# Substitutions in an antibody Fv against an ANTAR domain-containing protein

The starting design is an antibody Fv whose heavy chain (HC) and light chain (LC) both meet the target, an ANTAR domain-containing protein from Eubacteriales. All structures and binding effects here come from computation, not experiment.

Target: MNMTAEKAAYRILVASASDKMVSVLREVLTGPQYRDISCVFTMGDAKRMLVSQTYDILIINTPLKDDFGIQAAIDIAEQHETGILLLVKAEMYEQVSSQVEDYGIVTLARPTTRQDLYTSVKMLSAVQMKIKKLEKEMRRLKERLQEQQTIDRAKWVLVDQRKMSEPDAHRYIEKSAMDRCVRKIRIAEEILRDS

Starting design: VH: QVQLQESGPGLVKPSETLSLTCTVSGGSISDNSWSWVRQPPGKGLEWIGYIDLGGKTFYNPSLKSRLTISVDMSKSQFSLTLSSATAADTAVYYCARMNESRYQPGIDYWGQGTLVTVSS VL: DIVMTQSPLSLPVTPGEPASISCRSSQSLDDEYLLPIRAWYLQKPGQSPQLLIYLASKRASGVPDRFSGSGSGTDFTLKISRVEAEDVGVYYCMQDLQGIITFGQGTRLEIK

A model of the two together, with the target as the first chain:
């Protein structure tokens, strides 16, 4: 087994009015899993990047010139699976935190300590990894459900158009899949196409 | 309570490597940053470096080329090596906790210190 | 490197009277992103340094309320409202802005 493979890096996008926030993050986040950081300077650019690529974490350093960043963060949280860390001035922290917490957005007052910044990103990253695993499993289950629905429709076509009993239609699909060394979904799709 | 104990040789020959270990008890080594500070006899405090929660090291620029700080989590220890020792490295060496949270940030717990003399 | 300059370097004080020590950094320690550490330490004779004040103005655990700190930007100050004999030692200011720590030269407080 090859034990030299590096731990996969989180894909981190930073939206900040300047690139100084990226410099701070590189000083604070030193593990190899945090090496992949991209920066944009507007919320508009952040939204474009999120459409073109998948990011695990979005860090928003408010305010930005085209958007203060709070409503944009809410919009992104509703549209994307990205974990969101929102940096706000200390005097706005309580108001903003209460406004966004129901959307799963983590807030952090700035200036902040190294430990708080590190811990916030680390905890958010861990939660995002668990969410991605659950979403992958949900997607697999949804695909299996859709597949079974397609197979059931194909059985109904065999019953209706070829005058098979339901047990015989069931067995026909199983036998055809076995004989051709393909999955039952392939047989079902062919049946539906020919109907 | 976090407690810190320096250990290592008290005498180092010139050009050899000065090596010290700090044993941490009463707290978790993985939850803190750890610092070394030294004090030449009769002089003020000089920060050497620290290692943060993520394993990143910060070194005094004047010592950086000779300096290594590391953590051994299994032994609850962190270590200092300073290569090519000279008489200017003679000092009391302190290990310390670097607290990076908002509650009492800074170097808040210090070891007793150990004198290291660099001499032939 | 940020240079920390203390004043005075020697401070003889009559017991019961106030004392004040100032520290000036070579540049402003205020920062938009990382909370700067402005701290004061006391090293009593024969002892390790101990934290007195953190974040410019907050007393560390167990520090008497006769010690207070203030300041921002380039200047911060330690005050002792009534000096006691146990306060003898060398006082150091310290900063940590971006992971490079520097101490002041020290102020020796002595009883006259």
């Amino acid at each position: 087994m090859n034990m030299t493979a590096e731990k996969a890096a989180y894909r981190i996008l930073v939206a900040s009015a300047s690139d100084k926030m990226v410099s701070v993050l590189r000083e604070v986040l030193t593990g190899p899993q945090y090496r992949d950081i991209s920066c944009v300077f507007t919320m508009g650019d952040a939204k474009r990047m999120l459409v073109s690529q998948t990011y695990d974490i979005l860090i928003i350093n408010t305010p930005l010139k085209d958007d203060f960043g709070i409503q944009a963060a809410i919009d992104i949280a509703e549209q994307h699976e990205t974990g969101i860390l929102l940096l706000v001035k200390a005097e706005m922290y309580e108001q903003v935190s209460s406004q966004v917490e129901d959307y799963g957005i983590v807030t952090l007052a700035r200036p902040t300590t190294r430990q708080d910044l590190y811990t916030s990103v680390k905890m958010l990253s861990a939660v995002q990894m668990k969410i991605k695993k659950l979403e992958k499993e949900m997607r697999r289950l949804k695909e299996r459900l859709q597949e079974q629905q397609t197979i059931d429709r194909a059985k109904w076509v065999l019953v209706d158009q070829r005058k098979m009993s339901e047990p015989d239609a069931h067995r026909y699909i199983e036998k055809s899949a076995m004989d051709r060394c393909v999955r039952k979904i392939r047989i079902a799709e062919e049946i539906l196409r020919d109907s | 309570q976090v407690q810190l104990q320096e250990s290592g040789p008290g005498l180092v020959k010139p050009s050899e490597t000065l090596s010290l270990t700090c044993t941490v008890s009463g707290g978790s080594i993985s939850d803190n940053s750890w610092s070394w500070v030294r004090q030449p006899p009769g002089k003020g405090l000089e920060w050497i470096g620290y290692i943060d929660l993520g394993g990143k090291t910060f070194y005094n620029p004047s010592l950086k080329s000779r300096l290594t700080i590391s953590v051994d989590m299994s032994k609850s220890q962190f270590s200092l090596t300073l290569s090519s020792a000279t008489a200017a490295d003679t000092a009391v060496y302190y290990c310390a906790r670097m607290n990076e949270s908002r509650y009492q940030p800074g170097i808040d717990y210090w070891g007793q210190g150990t004198l290291v003399t660099v001499s032939s | 490197d940020i240079v920390m300059t203390q004043s005075p370097l020697s401070l003889p004080v009559t017991p019961g009277e106030p004392a004040s020590i100032s520290c000036r950094s070579s540049q402003s320690l205020d920062d938009e992103y990382l909370l700067p550490i402005r701290a004061w330490y006391l090293q009593k004779p024969g002892q390790s340094p101990q934290l007195l004040i953190y974040l410019a103005s907050k007393r560390a655990s167990g520090v008497p309320d006769r010690f207070s700190g203030s300041g921002s930007g380039t200047d911060f100050t330690l005050k002792i409202s009534r000096v006691e004999a146990e306060d003898v030692g060398v006082y150091y200011c310290m900063q940590d802005l971006q992971g490079i720590i520097t101490f002041g030269q020290g102020t020796r407080l002595e009883i006259k």

Residues are numbered sequentially along each chain, not by an antibody scheme, and those without an HC or LC label belong to the target.

The Fv sits across two helices and their adjoining loops. LC CDR1 lies against Lys20, Met21 and Val24 on one helix and makes backbone hydrogen bonds with loop residue Thr112. HC CDR2 and CDR3 gather around Arg114, Gln115, Asp116 and Tyr118 on the other helix, and CDR2 also reaches Glu27 and Thr30. This design is the first lead.

## Trial 1

HC Gly54 makes a backbone hydrogen bond to Thr30. Does changing HC glycine 54 to tyrosine compromise recognition of the target?

Prediction: No, modelled recognition is essentially unaffected, and the starting design remains the current lead.

The new ring rests against Tyr118, but the Thr30 bond disappears, as does a backbone hydrogen bond from HC Glu100 to Thr113. The gain and the losses may roughly cancel.

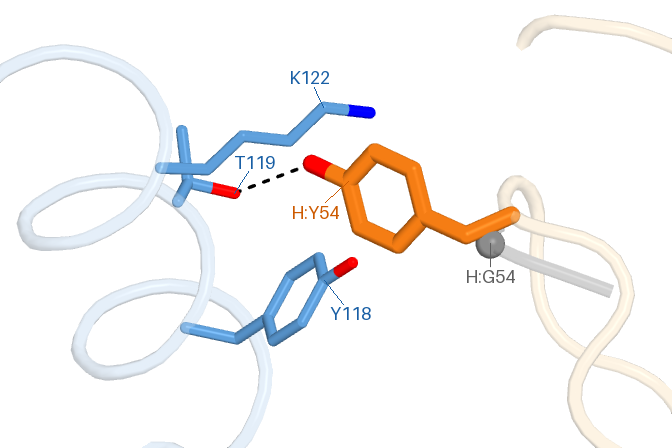
HC glycine 54 to tyrosine near Tyr118, Thr119 and Lys122, with the old binder laid onto the new pose; in the close-ups the old side chain is gray, the new one orange and target residues blue. Here and below, any dashes link polar atoms that lie close in one sampled model; the text counts only contacts that most of the models share.

## Trial 2

HC Asp52 forms a salt bridge with Arg114. LC Leu35 lies against Pro111 and Thr112 and pairs its backbone with that of Thr112. How does HC aspartate 52 to glutamate, together with LC leucine 35 to phenylalanine, look for binding?

Prediction: Very poor; computed binding deteriorates sharply, and neither substitution is kept.

The variant cannot be placed reliably, so its contacts offer no explanation. Both side chains grow and could crowd the interface, but this trial cannot divide the blame.

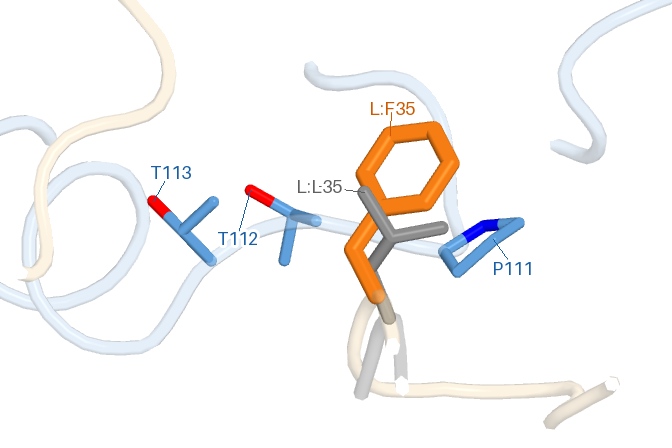
LC leucine 35 to phenylalanine, shown with Pro111, Thr112 and Thr113.

## Trial 3

LC Leu34 touches both Val24 and Arg114, spanning the two helices. Claim: changing LC leucine 34 to aspartate gives a variant that binds about as well as the current lead. True or false?

Prediction: False; the variant is expected to bind far worse, and leucine stays.

No dependable pose emerges. Aspartate might seem a natural partner for Arg114, but it probably gives up nonpolar contact with Val24 and puts a charge where shedding water is costly.

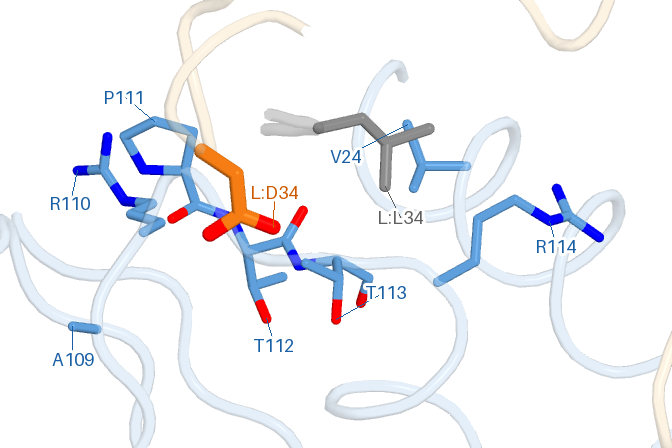
LC leucine 34 to aspartate, with the variant laid onto the earlier design's pose near Val24 and the stretch from Ala109 to Arg114.

## Trial 4

The ring of HC Phe58 lies against Arg114. Is changing HC phenylalanine 58 to glutamate likely to gain or lose affinity for the target?

Prediction: Likely neither; computed affinity holds, and the lead is unchanged.

HC Glu58 finds no lasting partner, despite the nearby arginine. The ring's contact therefore seems dispensable in this design.

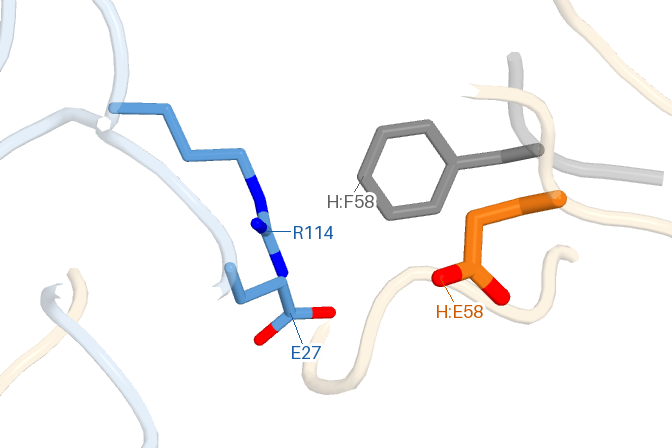
HC phenylalanine 58 to glutamate, shown with Glu27 and Arg114.

## Trial 5

LC Leu35, which sits against Pro111 and shares a backbone hydrogen bond with Thr112, now changes alone. Does LC leucine 35 to phenylalanine compromise recognition?

Prediction: Yes, modelled recognition is compromised, so the substitution is dropped.

Again the pose is uncertain. A rigid ring may be too bulky where the two backbones approach so closely. The loss is smaller than in trial 2, suggesting that HC Glu52 adds a cost of its own in that pair.

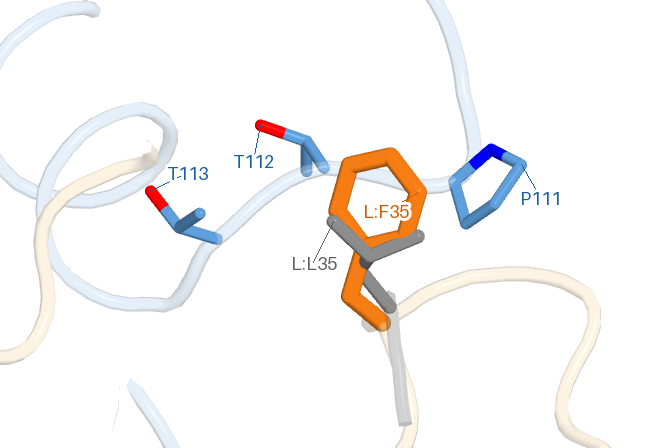
LC leucine 35 to phenylalanine, beside Pro111, Thr112 and Thr113.

## Trial 6

LC Asp31 only grazes Pro111. LC Tyr33 contacts Lys20, Met21, Val24 and Arg110, hydrogen-bonds to Asn61 and pairs its backbone with Thr112. How does LC aspartate 31 to lysine, combined with LC tyrosine 33 to glutamine, look for binding?

Prediction: Poor; computed binding deteriorates, and the lead stands.

With no trustworthy pose, any explanation is tentative. Lysine brings positive charge toward Lys20 and Arg110, while glutamine offers a polar amide to the nonpolar Met21 and Val24. Either could be responsible.

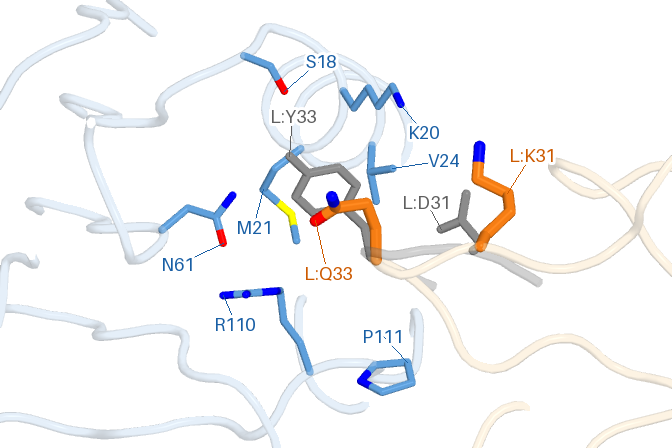
LC tyrosine 33 to glutamine and LC aspartate 31 to lysine, with target residues including Lys20, Met21, Val24, Arg110 and Pro111.

## Trial 7

HC Glu100 forms a salt bridge with Arg114, lies against that residue and Gln115, and makes a backbone hydrogen bond to Thr113. Claim: changing HC glutamate 100 to glutamine leaves binding about equal to that of the current lead. True or false?

Prediction: False; the variant is expected to bind better and becomes the current lead.

HC Gln100 gives up the salt bridge, keeps the other contacts and adds a hydrogen bond between its backbone and that of Gln115. A neutral amide of similar size may be easier to bury, particularly with the acidic Asp116 nearby.

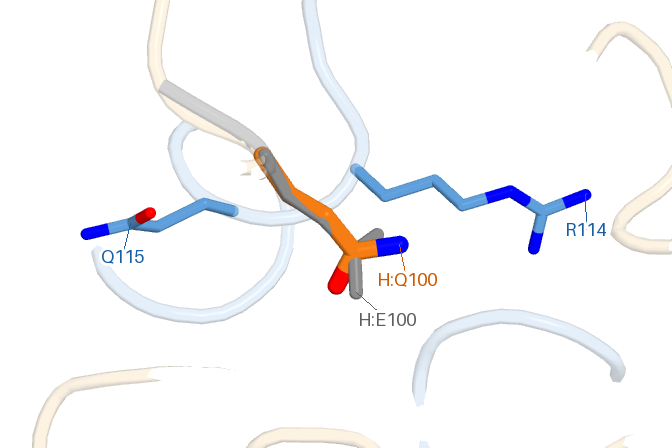
HC glutamate 100 to glutamine, shown with Arg114 and Gln115.

## Trial 8

In the current lead, HC Asp52 no longer bridges to Arg114 and merely brushes Val28. Is changing HC aspartate 52 to glutamine likely to gain or lose affinity?

Prediction: Likely to gain affinity. The variant, which also carries HC Gln100, takes over as the current lead.

HC Gln52 hydrogen-bonds to the backbone of Glu27. HC Phe58 also reaches Glu27, and LC Tyr33 bonds to Ser18 while leaving Val24. HC Gln100 and HC Ser101 each lose a contact with Gln115. The benefit plausibly comes from replacing an unpaired charge with a hydrogen-bond donor, something the glutamate of trial 2 cannot provide.

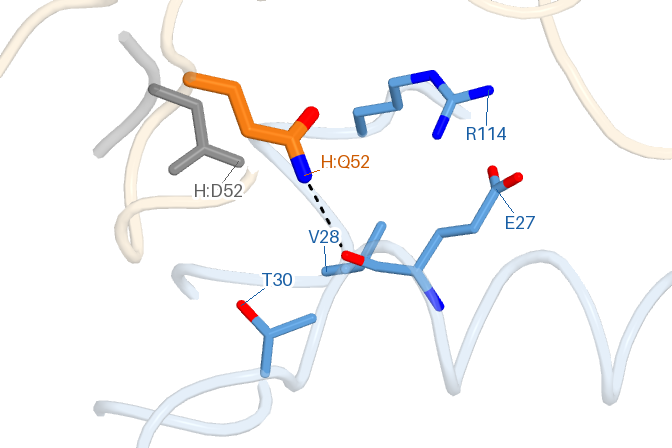
HC aspartate 52 to glutamine, shown with Glu27, Val28, Thr30 and Arg114.

## Trial 9

HC Arg102 forms a salt bridge with Asp116 and a hydrogen bond to the backbone of Pro111. Does changing HC arginine 102 to leucine compromise recognition?

Prediction: Yes, modelled recognition suffers, and arginine is retained.

Leucine touches Thr113 but can make neither polar interaction. LC Tyr33 also loses its Ser18 bond, and LC Leu35 leaves Thr113. Contacts gained elsewhere with Val24, Glu27 and Gln115 apparently fail to compensate, suggesting that this charge pair is worth keeping.

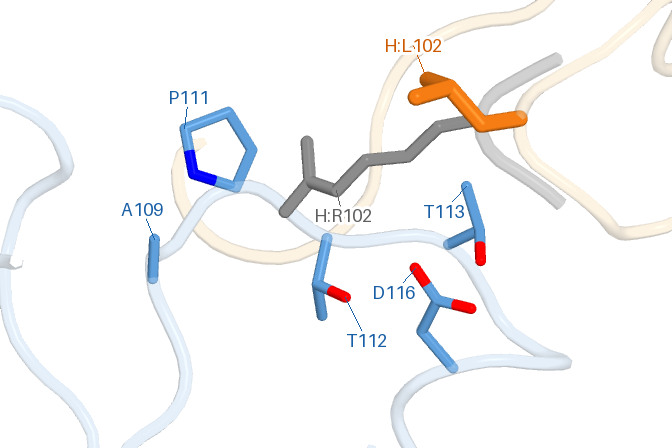
HC arginine 102 to leucine, with target residues including Pro111, Thr113 and Asp116.

## Trial 10

HC Leu53 rests against Gln115 and Tyr118, and HC Phe58 against Glu27 and Arg114. How does HC leucine 53 to isoleucine, paired with HC phenylalanine 58 to alanine, look for binding?

Prediction: Poor; computed binding weakens, and both substitutions are set aside.

Isoleucine keeps the same partners, whereas alanine holds none. HC Gln52 loses its bond to the Glu27 backbone, although HC Lys56 gains one there and HC Ser101 bonds to Gln115. It is tempting to blame the missing ring, but trial 4 tolerates its loss in an earlier lead, and isoleucine's different branching could also matter.

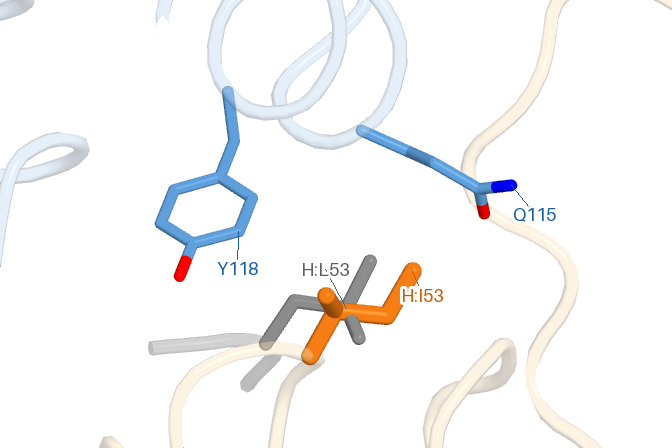
HC leucine 53 to isoleucine, shown with Gln115 and Tyr118.

## Trial 11

HC Ser101 lightly touches Thr113 and Gln115. LC Leu35 contacts Pro111 and Thr113 and pairs its backbone with Thr112. Claim: a variant with HC serine 101 to leucine and LC leucine 35 to valine binds about as well as the current lead. True or false?

Prediction: False; it is expected to bind far worse and is not carried forward.

LC Val35 preserves the loop contacts, while HC Leu101 only skims Val28, Gln115 and Tyr118. LC Tyr33 gains Val24 and LC Leu34 gains Val28, but HC Leu53 loses both its partners and HC Gln52 loses its Glu27 bond. The larger residue at HC 101 may push CDR2 away, though neither substitution is tested alone.

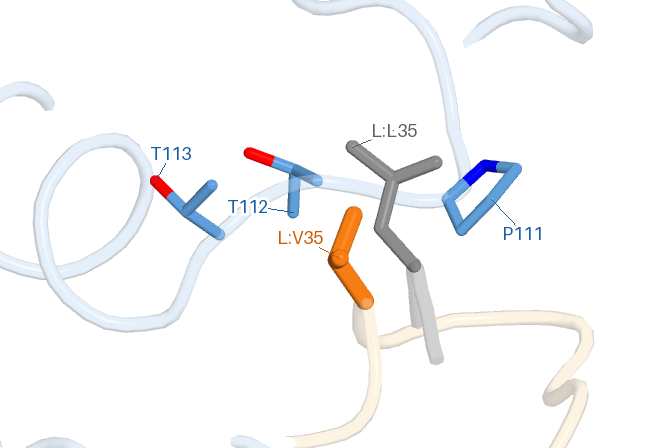
LC leucine 35 to valine, shown with Pro111, Thr112 and Thr113.

## Trial 12

HC Gly54 makes its backbone hydrogen bond to Thr30, and LC Leu97 in CDR3 has only a glancing contact with Arg114. Is HC glycine 54 to serine, together with LC leucine 97 to proline, likely to gain or lose affinity?

Prediction: Likely to lose affinity, so the lead stays as it is.

Serine trades Thr30 for Tyr118, and proline makes no consistent contact. HC Gln52 loses its Glu27 bond, while HC Gln100 gains a bond to Gln115 and LC Leu34 reaches Thr113. Tyrosine makes the same trade in trial 1 at no predicted cost, so the lost Glu27 bond or proline's backbone restraint may matter more.

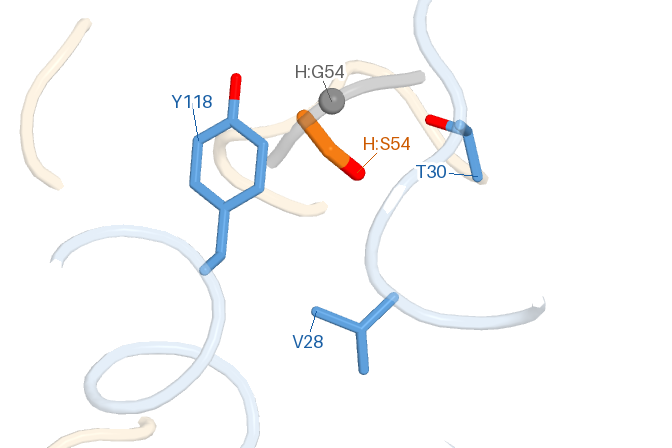
HC glycine 54 to serine, shown with Val28, Thr30 and Tyr118.

## Trial 13

HC Leu53 touches Gln115 and Tyr118. LC Tyr33 contacts Ser18, Lys20 and Met21, with a hydrogen bond to Ser18 and a backbone pairing with Thr112. Does HC leucine 53 to phenylalanine, combined with LC tyrosine 33 to valine, compromise recognition?

Prediction: No, modelled recognition improves, and both substitutions join the two glutamines in the current lead.

HC Phe53 keeps leucine's partners and adds Arg114. LC Val33 gives up Ser18 but reaches Val24, retaining Lys20, Met21 and the Thr112 bond. HC Arg102 loses its bond to Pro111. A broader ring on one helix and a compact nonpolar group on the other may fit better, but the credit belongs to the pair.

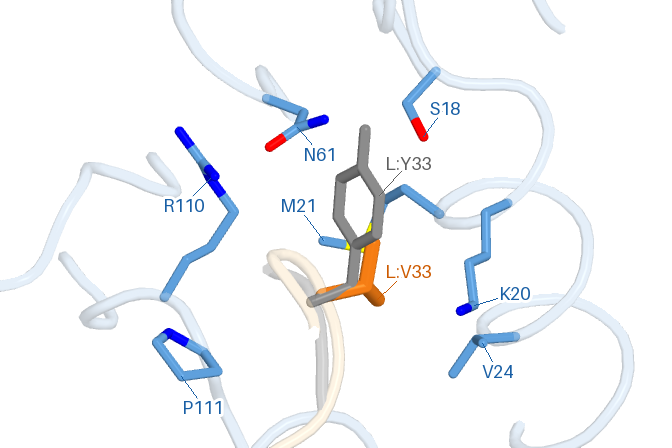
LC tyrosine 33 to valine, with target residues including Ser18, Lys20, Met21 and Val24.

## Trial 14

In the current lead, HC Ser101 lies against Gln115. How does HC serine 101 to glycine look for binding?

Prediction: Unremarkable, with computed binding about unchanged; serine stays.

Glycine makes a backbone hydrogen bond to Gln115 instead. Taken with trial 11, this suggests a position that needs little side chain and may have little room for more.

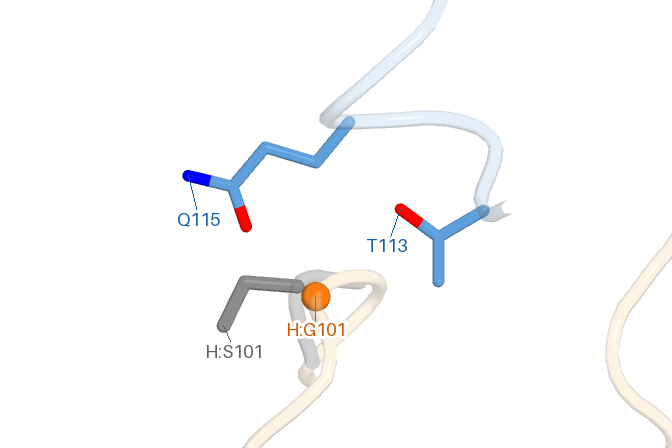
HC serine 101 to glycine, shown with Thr113 and Gln115.

## Trial 15

LC Leu34 still spans Val24 and Arg114. Claim: changing LC leucine 34 to phenylalanine gives a variant that binds about as well as the current lead. True or false?

Prediction: False; the variant is expected to bind worse, and leucine is kept.

The ring retains both partners and adds Thr112 and Thr113, so lost contacts do not explain the result. It may fit too tightly. Alongside the aspartate of trial 3, this points to a site suited to a medium-sized nonpolar residue.

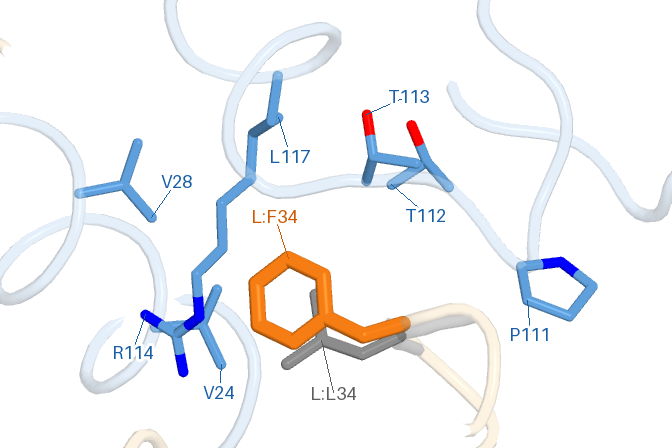
LC leucine 34 to phenylalanine, with target residues including Val24, Thr112, Thr113 and Arg114.

## What this target wants from a binder

The best design comes from trial 13 and carries HC Gln52, HC Phe53, HC Gln100 and LC Val33. It is predicted to bind far better than the starting design, with a confidently modelled interface.

Final design: VH: QVQLQESGPGLVKPSETLSLTCTVSGGSISDNSWSWVRQPPGKGLEWIGYIQFGGKTFYNPSLKSRLTISVDMSKSQFSLTLSSATAADTAVYYCARMNQSRYQPGIDYWGQGTLVTVSS VL: DIVMTQSPLSLPVTPGEPASISCRSSQSLDDEVLLPIRAWYLQKPGQSPQLLIYLASKRASGVPDRFSGSGSGTDFTLKISRVEAEDVGVYYCMQDLQGIITFGQGTRLEIK

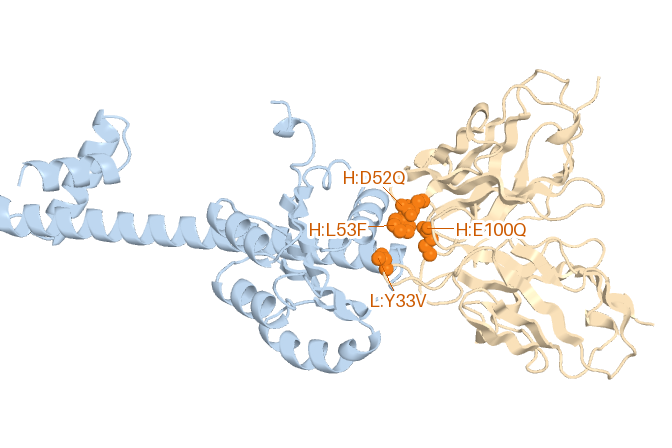
The whole final complex, with the target pale blue, the binder pale orange and the side chains that differ from the start as orange spheres.

The predictions favor an LC CDR1 that pairs its backbone with Thr112 through LC 33 and LC 35 and presents modest nonpolar side chains. These are valine at LC 33 against Met21 and Val24, leucine at LC 34 between Val24 and Arg114, and leucine at LC 35 beside Pro111.

On the HC, they favor neutral glutamines over the original acids: HC Gln52 bonds to the Glu27 backbone, and HC Gln100 lies along Thr113 to Gln115. Phenylalanine at HC 53 covers Arg114, Gln115 and Tyr118, though it is supported only in combination with LC Val33. Charge appears useful where HC Arg102 meets Asp116, and the final model also pairs LC Asp31 with Lys20. HC 54 and HC 58 each tolerate a single substitution in the starting design, and HC 101 accepts serine or glycine.

The predictions argue against aspartate at LC 34, phenylalanine at LC 34 or LC 35, removing the arginine at HC 102 and, less certainly, bulk at HC 101. Around Arg114, they favor close fit and backbone hydrogen bonds over supplying an acid for a salt bridge.